How a nanobody meets a Streptomyces DUF6968 domain, one side chain at a time

The target is a DUF6968 domain-containing protein from Streptomyces, and the binder is a nanobody, a single antibody domain that grips with three loops, CDR1 to CDR3, and here with part of its framework too. All the structures were computed models, and every effect on binding described below came from a calculated judgment of the interface, not from a laboratory measurement. Residues are numbered sequentially along each chain.

Target sequence: MTGGSVVDIQLGEVIAHRDVVADRKDGSSFPVAVRLWAPRRDSDPAGDWVCPCRLDGLGESRVWMIHGIDAVQALQLAFVCLKGQLAAVAEEEGLTFTWLGESGLAPGDVLG

Starting nanobody: EVQLVESGGGLVQAGGSLRLSCVASGIDLSDRTMAWYRQPPGNERDWVATILRGALAYADSVKGRFTVSRDNAKNTLYLQMNSLEPEDTATYYCWDAKTIIWGQGTLVTVSS

This is the structural model for those sequences.
Amino acid sequence: MTGGSVVDIQLGEVIAHRDVVADRKDGSSFPVAVRLWAPRRDSDPAGDWVCPCRLDGLGESRVWMIHGIDAVQALQLAFVCLKGQLAAVAEEEGLTFTWLGESGLAPGDVLG
Amino acid sequence: EVQLVESGGGLVQAGGSLRLSCVASGIDLSDRTMAWYRQPPGNERDWVATILRGALAYADSVKGRFTVSRDNAKNTLYLQMNSLEPEDTATYYCWDAKTIIWGQGTLVTVSS
Repeated sequence: MTGGSVVDIQLGEVIAHRDVVADRKDGSSFPVAVRLWAPRRDSDPAGDWVCPCRLDGLGESRVWMIHGIDAVQALQLAFVCLKGQLAAVAEEEGLTFTWLGESGLAPGDVLG
Repeated sequence: EVQLVESGGGLVQAGGSLRLSCVASGIDLSDRTMAWYRQPPGNERDWVATILRGALAYADSVKGRFTVSRDNAKNTLYLQMNSLEPEDTATYYCWDAKTIIWGQGTLVTVSS
């Protein structure tokens, strides 16, 4: 499973999301959304937990299936993945973010 | 000054192996959250693997073939890549989650 195409209805329950504005150097802006779904057991009973997470607004929507030994670990790793993906696009396109009226934010300011 | 320097990339035939290194300076990698990303030619930088303390997470496309490890004495993060496929061709980047700093990248080309 790689980022890009998304089928939302098989991911379960959305448990967290955040909408921000991405600001380009040229002064234009566009919305970006981060979503996480509830961690759940892998289909294999002995398998890991999986936390789906998604990034929208940066081209095609991308979904990652993040595994961990339990739900907490899967969730922690999902936040790390989202932060890194946001950082990758911000680096490549020279973006900063606006959230709750505060501009000039870095990816760490948006996702902690 | 924090720096991450990747090395170990090169040309390798399908089925082969390669080990990438990311040497850090200005930060101590012990217990730090770090990740590997890759950018195929003409495509977006995408998540490969994360190390969060002792937890390891991998993208589905590399699971079972790639392994992340860390050598605290050398302040170095590794990506062992086995059973390489042409679709693994990309520039590989090391990323530090706390500082949001990227390395310069190291190119891996997998020929059929």

In its modelled pose, the nanobody sat across target helices that include L77, V80, K83, G84, A87 and E92, and reached a neighboring strand that includes R62, W64 and I66. The binder's CDR2 residues T50, L52, A55 and A57 lay over the target's Q73, Q76, L77 and V80. In CDR3, W95 and I100 covered K83 and A87. The framework added polar anchors: binder D46 formed a salt bridge with target R62, R45 formed one with E92, and Y37 hydrogen-bonded through its side chain to the backbone of C81 and Q85. This design was the first template. Each candidate below changed one or two binder residues and was compared with the template of the moment.

The first candidate carried T33E in CDR1 and I100V in CDR3. It ranked lower, so the template stayed. Binder residue 33 rested on the target's V80 before and after. At 100, isoleucine had covered K83 and A87, while valine only grazed A87. The smaller side chain probably gave up useful contact, though the two edits were not separated.

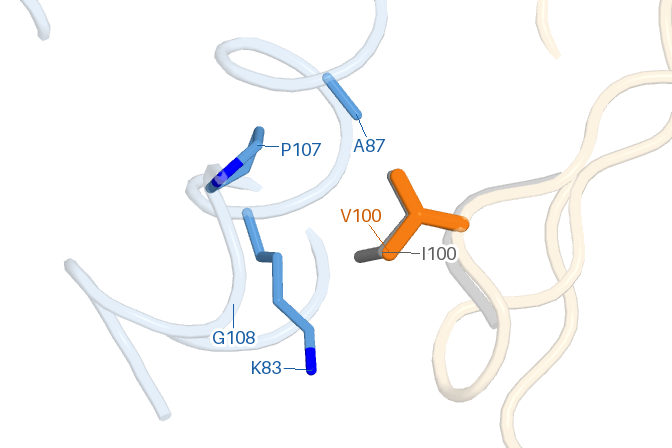
Binder edit I100V, with the old side chain in gray, the new one in orange and target residues K83, A87, P107 and G108 in blue. Dashes in these pictures mark polar contacts in a single prediction; a bond that most other predictions lack is treated as absent in the text.

Next came a single edit, W95H, in CDR3. Predicted binding was sharply reduced, and the template was kept. W95 had spread over the target's K83, G84 and A87. With histidine there, the model no longer settled on a reliable pose, so its contacts cannot be read. A likely reason is that histidine, smaller and more polar, covered this patch less well.

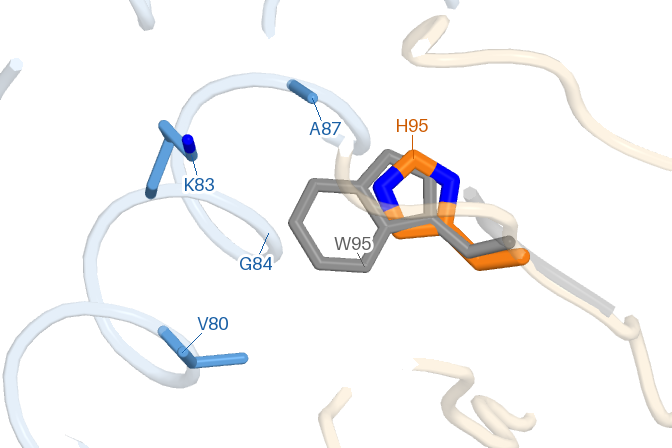
Binder edit W95H beside target residues V80, K83, G84 and A87.

Another candidate joined two CDR2 edits, T50L and A55Y. It came out far behind in the prediction and was set aside. In the template, T50 touched the target's L77 and V80, and A55 touched Q73. The new pair had no dependable modelled pose. Both replacements were larger, so crowding is a reasonable inference, but neither edit can be blamed alone.

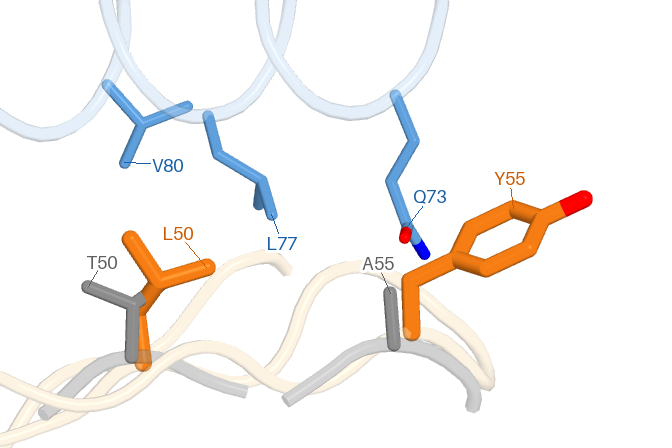
Binder edits T50L and A55Y near target residues Q73, L77 and V80.

L52T in CDR2 was then combined with I100L in CDR3. The candidate ranked lower, and the template did not change. L52 had lain against the target's Q76 and L77; threonine kept only a faint touch on L77. L100 held K83 but lost A87. Elsewhere, binder Y37 lost its hydrogen bond to the backbone of Q85, and T50 lost L77. The shorter, more polar threonine probably suited the greasy L77 less well.

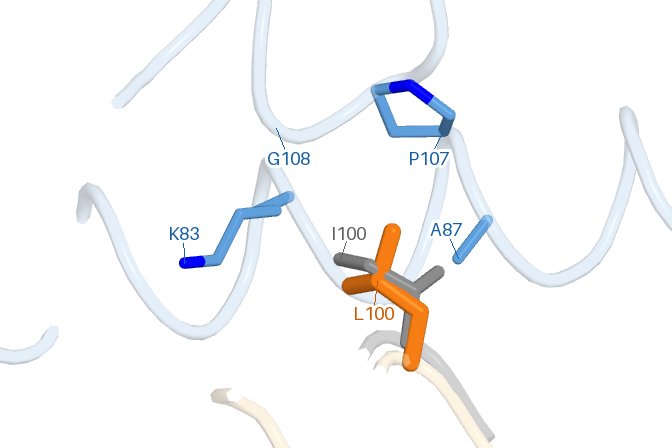
Binder edit I100L near target residues K83, A87, P107 and G108.

I100Y, in CDR3, was made alone. This candidate ranked higher and became the new template. Isoleucine had met the target's K83 and A87; tyrosine met both and also reached P107 and G108. Its larger aromatic side chain plausibly earned the predicted gain through that added surface, even though the backbone hydrogen bond from binder A97 to K83 disappeared.

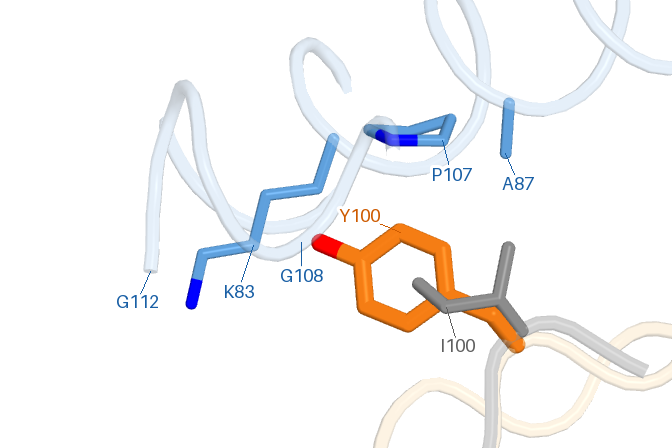
Binder edit I100Y near target residues K83, A87, P107, G108 and G112.

On that template, A57L in CDR2 was paired with Y100D in CDR3. Predicted binding fell by a large margin, and the tyrosine template was retained. A57 had touched the target's L77, and Y100 had covered K83, A87, P107 and G108. No trustworthy pose emerged for the pair. Aspartate is much smaller than tyrosine and probably could not replace its coverage, but the leucine may also have contributed.

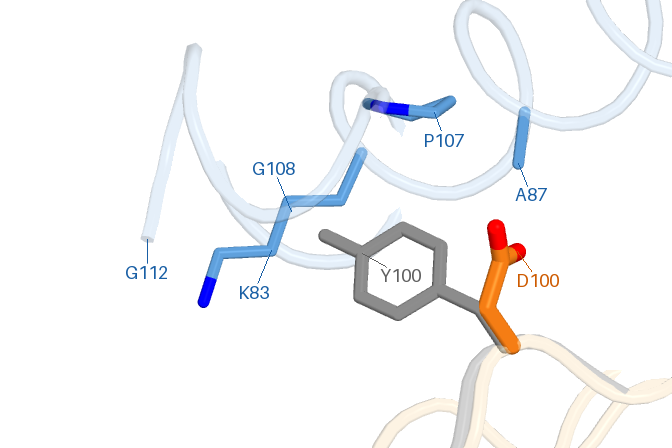
Binder edit Y100D, laid onto the earlier design's pose, with target residues K83, A87, P107, G108 and G112.

A57V and Y100M followed together, again in CDR2 and CDR3. The candidate ranked far lower, leaving the template in place. V57 kept the target's L77 and added H67, yet M100 retained only K83 and P107 out of the tyrosine's four contacts. Binder T50 also lost V80, and A55 lost Q73. The larger residue at 57 may have disturbed its CDR2 neighbors; the pairing leaves that uncertain.

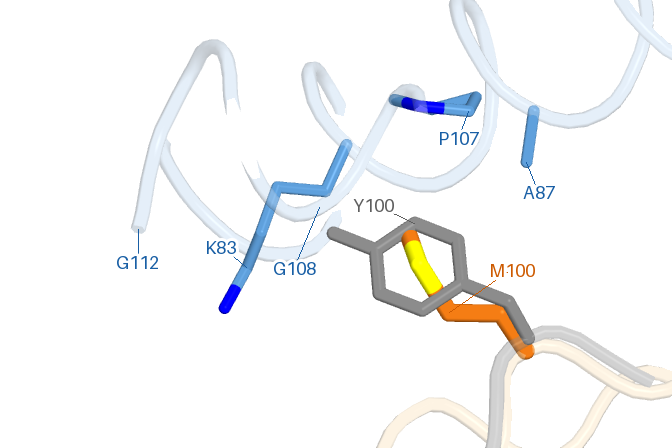
Binder edit Y100M near target residues K83, A87, P107, G108 and G112.

The next pair was T50M in CDR2 and Y100D in CDR3. It landed far behind in the prediction and was not carried forward. M50 actually touched more of the target than threonine had, adding I66 and C81 to L77 and V80. D100, however, only brushed A87 and P107. Binder R45 lost a backbone hydrogen bond to E92, and A57 lost L77. The small aspartate probably left much of the tyrosine's surface uncovered, and the extra methionine contacts did not make up for it.

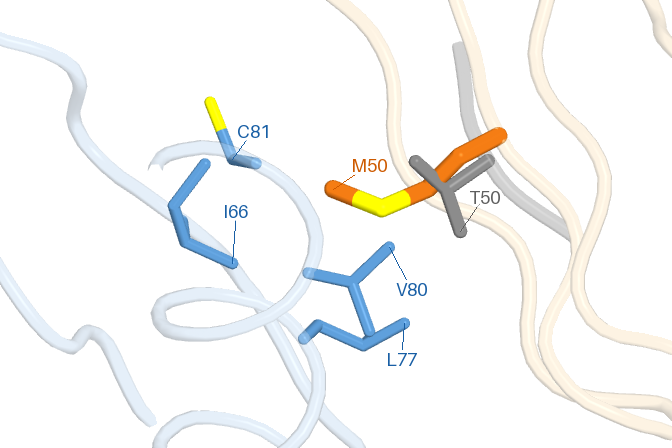
Binder edit T50M near target residues I66, L77, V80 and C81.

Two CDR3 aromatics changed together in W95Y and Y100F. Predicted binding was greatly reduced, so the template stood. Y95 still lay on the target's G84 and A87 but lost K83. F100 kept G108 alone, where tyrosine had also met K83, A87 and P107. Both replacements were aromatic, so aromaticity by itself was evidently not enough. The smaller ring system at 95 may have mattered, but the edits cannot be told apart.

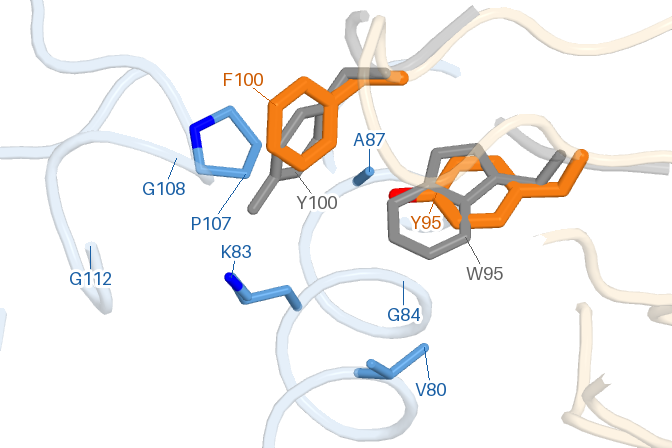
Binder edits W95Y and Y100F near target residues V80, K83, G84, A87, P107, G108 and G112.

L52M in CDR2 was joined by A97D in CDR3. This candidate came out ahead and became the template. M52 kept the target's Q76 and L77, as expected for another flexible, greasy side chain. A97 had no steady contact beforehand, whereas D97 formed a salt bridge with K83, a natural match of opposite charges and a plausible source of the gain. Binder G54 also gained a backbone hydrogen bond to Q73, and A55 gained L77. Neither edit was tested alone.

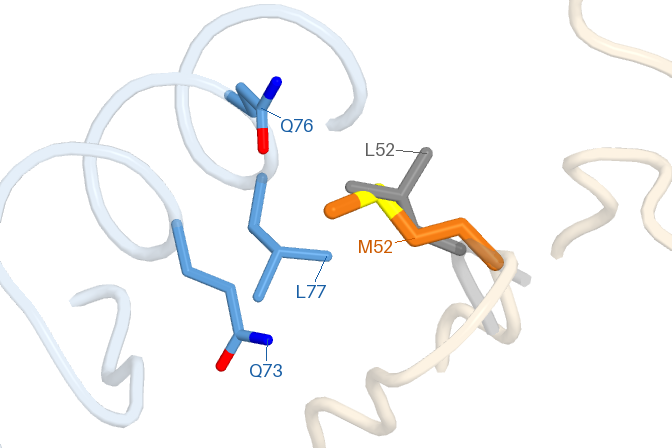
Binder edit L52M near target residues Q73, Q76 and L77.

T33Q in CDR1 was tested by itself. The candidate ranked far lower, and the template remained. Its listed contact did not change: both threonine and glutamine rested on the target's V80. The contacts therefore don't explain the size of the drop. One inference is that a longer, polar side chain was a poor match for greasy V80.

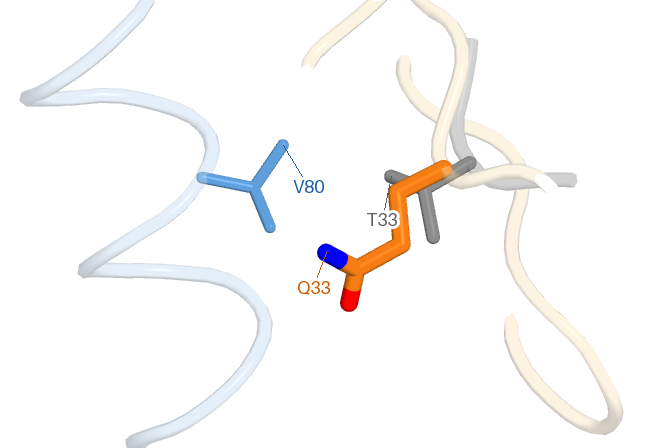
Binder edit T33Q beside target residue V80.

G54A in CDR2 came with Y100H in CDR3. Predicted binding was essentially unchanged, and the template was kept. A54 lost the backbone hydrogen bond to the target's Q73, leaving a light touch. H100 held P107 and hydrogen-bonded through its side chain to the backbone of G108, whereas Y100 had touched four residues and bonded in the same way to the backbone of G112. New hydrogen bonds from binder R45 to R62 and from D60 to H67 may have offset the losses.

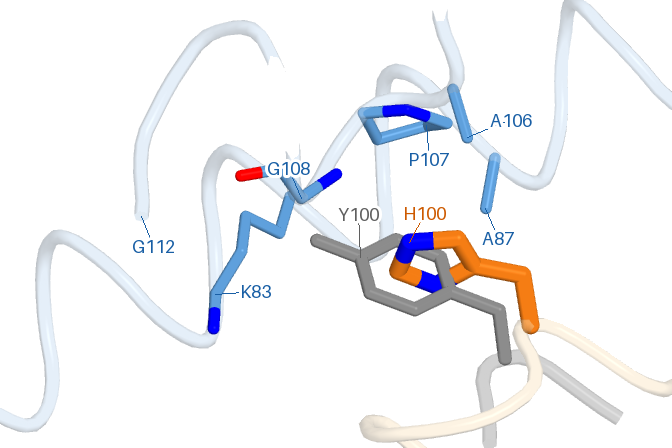
Binder edit Y100H near target residues K83, A87, A106, P107, G108 and G112.

Neighboring CDR2 residues changed in G54L and A55W. This candidate ranked lower and was dropped. L54 had no steady contact in place of the glycine's backbone hydrogen bond to the target's Q73. W55 kept Q73 but lost L77, and binder M52 lost Q76. A new hydrogen bond from D60 to H67 did not compensate in the prediction. Two bulky side chains in place of two tiny ones may have crowded the loop.

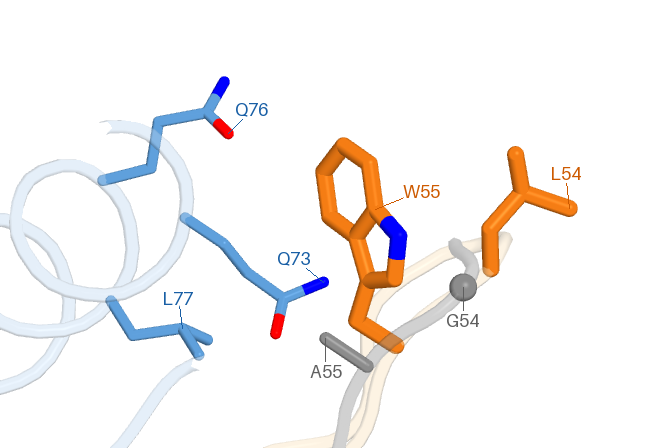
Binder edits G54L and A55W near target residues Q73, Q76 and L77.

D97N and Y100N, both in CDR3, were then combined. The pair fell behind in the prediction, so the template held. N97 still met the target's K83, through hydrogen bonds from both its backbone and its side chain, but the salt bridge was gone because asparagine carries no charge. N100 merely skimmed A87 and P107. Loss of charge at 97 and loss of size at 100 are both plausible causes.

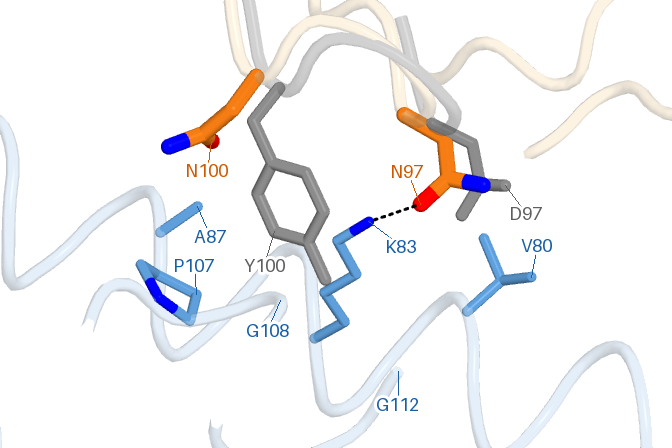
Binder edits D97N and Y100N near target residues V80, K83, A87, P107, G108 and G112.

T50V in CDR2 was paired with W95N in CDR3. The candidate ranked far lower and did not replace the template. V50 only skimmed the target's L77 and V80, and N95 had no steady contact where tryptophan had covered K83, G84 and A87. Binder Y37 also lost its hydrogen bonds to the backbone of C81 and Q85. Asparagine, small and polar, was probably a poor stand-in for a large aromatic, though valine may have shared in the loss.

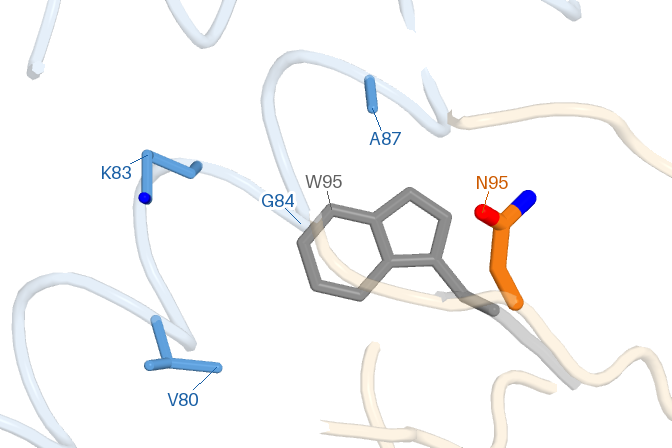
Binder edit W95N near target residues V80, K83, G84 and A87.

G54L in CDR2 was combined with W95H in CDR3. Predicted binding was about the same, and the template was retained. L54 kept the backbone hydrogen bond to the target's Q73. H95 only lightly met G84 and A87, and binder Y100 gave up K83, P107 and its bond to the backbone of G112 while gaining A106. Hydrogen bonds from R45 to R62 and from D60 to H67 were new. The same histidine edit had fared far worse on the starting design, so its predicted cost depended on its surroundings.

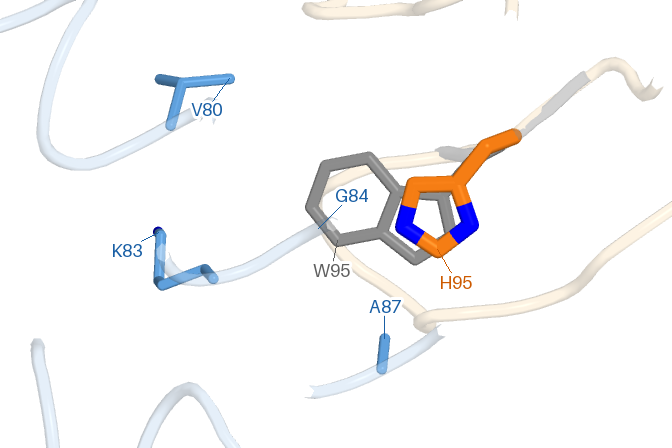
Binder edit W95H in the later template, near target residues V80, K83, G84 and A87.

D28T in CDR1 accompanied Y100T in CDR3. It ranked level with the template, which was left unchanged. Residue 28 had no steady target contact in either form. T100 made only light contact with the target's K83 and A87, far less than tyrosine, while binder D97 added a backbone hydrogen bond to K83. That bond may have helped, but the contacts don't fully explain why so little was lost.

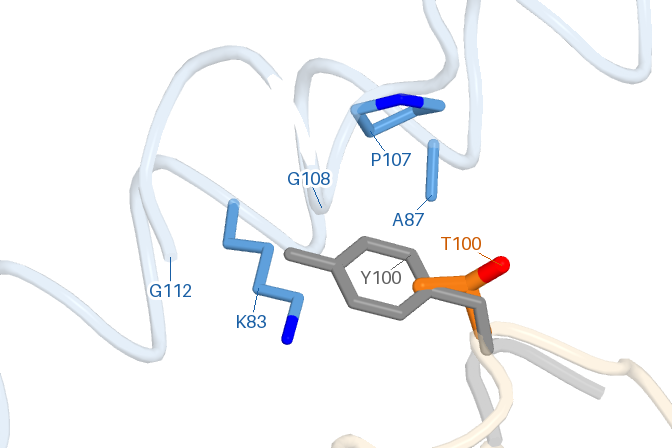
Binder edit Y100T near target residues K83, A87, P107, G108 and G112.

R53G in CDR2 was joined with Y100E in CDR3. The candidate ranked higher and became the template. Neither R53 nor G53 had a steady target contact. E100 touched the target's K83 and P107, and its side chain hydrogen-bonded to the backbone of G108. Binder D97 added a backbone hydrogen bond and closer contact to K83, while G54 lost its bond to Q73 and A55 lost L77. Glutamate's negative charge plausibly suited positive K83, but the share owed to each edit is unknown.

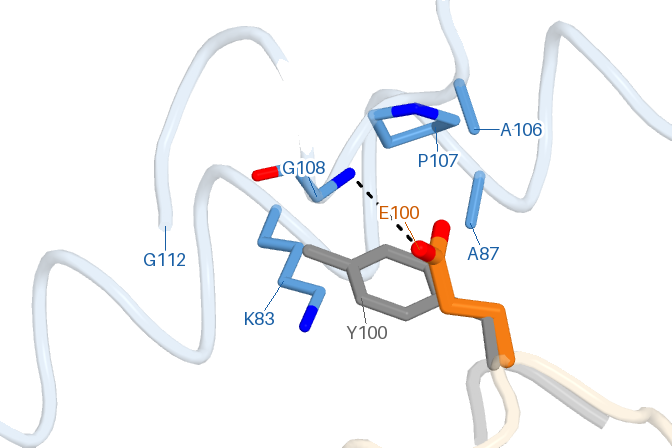
Binder edit Y100E near target residues K83, A87, A106, P107, G108 and G112.

T50V and A55S, both in CDR2, made up another candidate. Predicted binding dropped steeply, and the template stayed. V50 only lightly touched the target's L77 and V80. S55 kept Q73 and even added a hydrogen bond to it, while binder A57 lost L77. The weaker contact around L77 may have outweighed the new bond, though the listed changes look small for so large a drop.

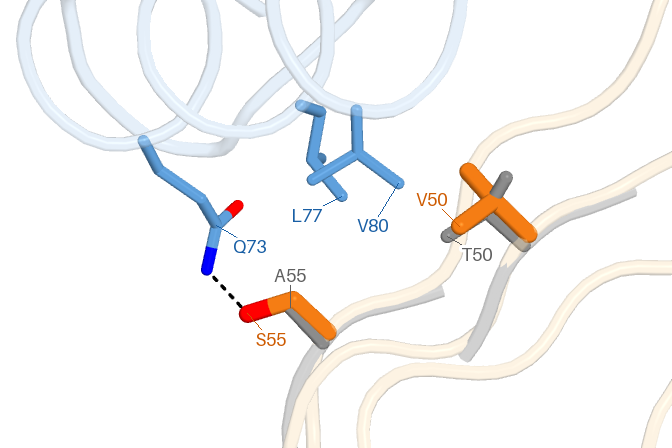
Binder edits T50V and A55S near target residues Q73, L77 and V80.

The best design overall was therefore the template carrying L52M, R53G, A97D and, at position 100, glutamate in place of the original isoleucine. It ranked far higher than the starting nanobody, and its modelled interface was confident.

Best design: EVQLVESGGGLVQAGGSLRLSCVASGIDLSDRTMAWYRQPPGNERDWVATIMGGALAYADSVKGRFTVSRDNAKNTLYLQMNSLEPEDTATYYCWDDKTEIWGQGTLVTVSS

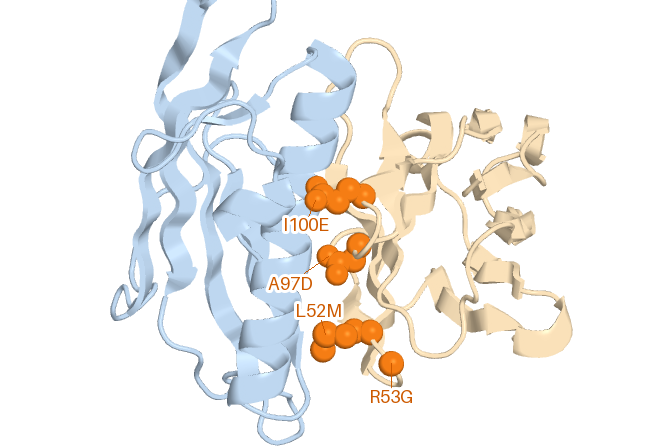
The whole modelled complex, with the target in pale blue, the binder in pale orange and the side chains that differ from the start as orange spheres.

What did this target want from a binder? Around its K83, the predictions favored negative charge. Aspartate at binder position 97 formed a salt bridge there, and neutral asparagine ranked lower, although both arrived with other edits. Position 100 was more permissive. Tyrosine beat isoleucine on its own, and glutamate did better still alongside R53G, while histidine and threonine held level in their pairs. Aspartate fell far behind in both of its pairs, so negative charge alone was no guarantee; reach probably mattered too.

At position 95, the predictions favored a broad aromatic, tryptophan, over K83, G84 and A87. Histidine was costly on the starting design but tolerated later beside G54L, so this is a strong preference rather than a fixed rule.

Over the target's L77 and V80, the predictions favored a snug, modest fit. Threonine at 33 should stay, since glutamine alone was costly. Threonine at 50 and alanine at 55 and 57 also look worth keeping: every candidate that changed them ranked lower, but always with a second edit. At 52, a long greasy side chain such as leucine or methionine suited Q76 and L77 better than threonine appeared to. Position 54 tolerated some change.

The framework anchors, including Y37, R45, D46 and W47, were never altered, so their value is inferred only from their contacts. What the predictions advise against is bulk in the tight parts of CDR2, a long polar side chain at 33, and trading away the charge at 97. A count of contacts was not a safe guide either, since some candidates gained contacts and still ranked far lower.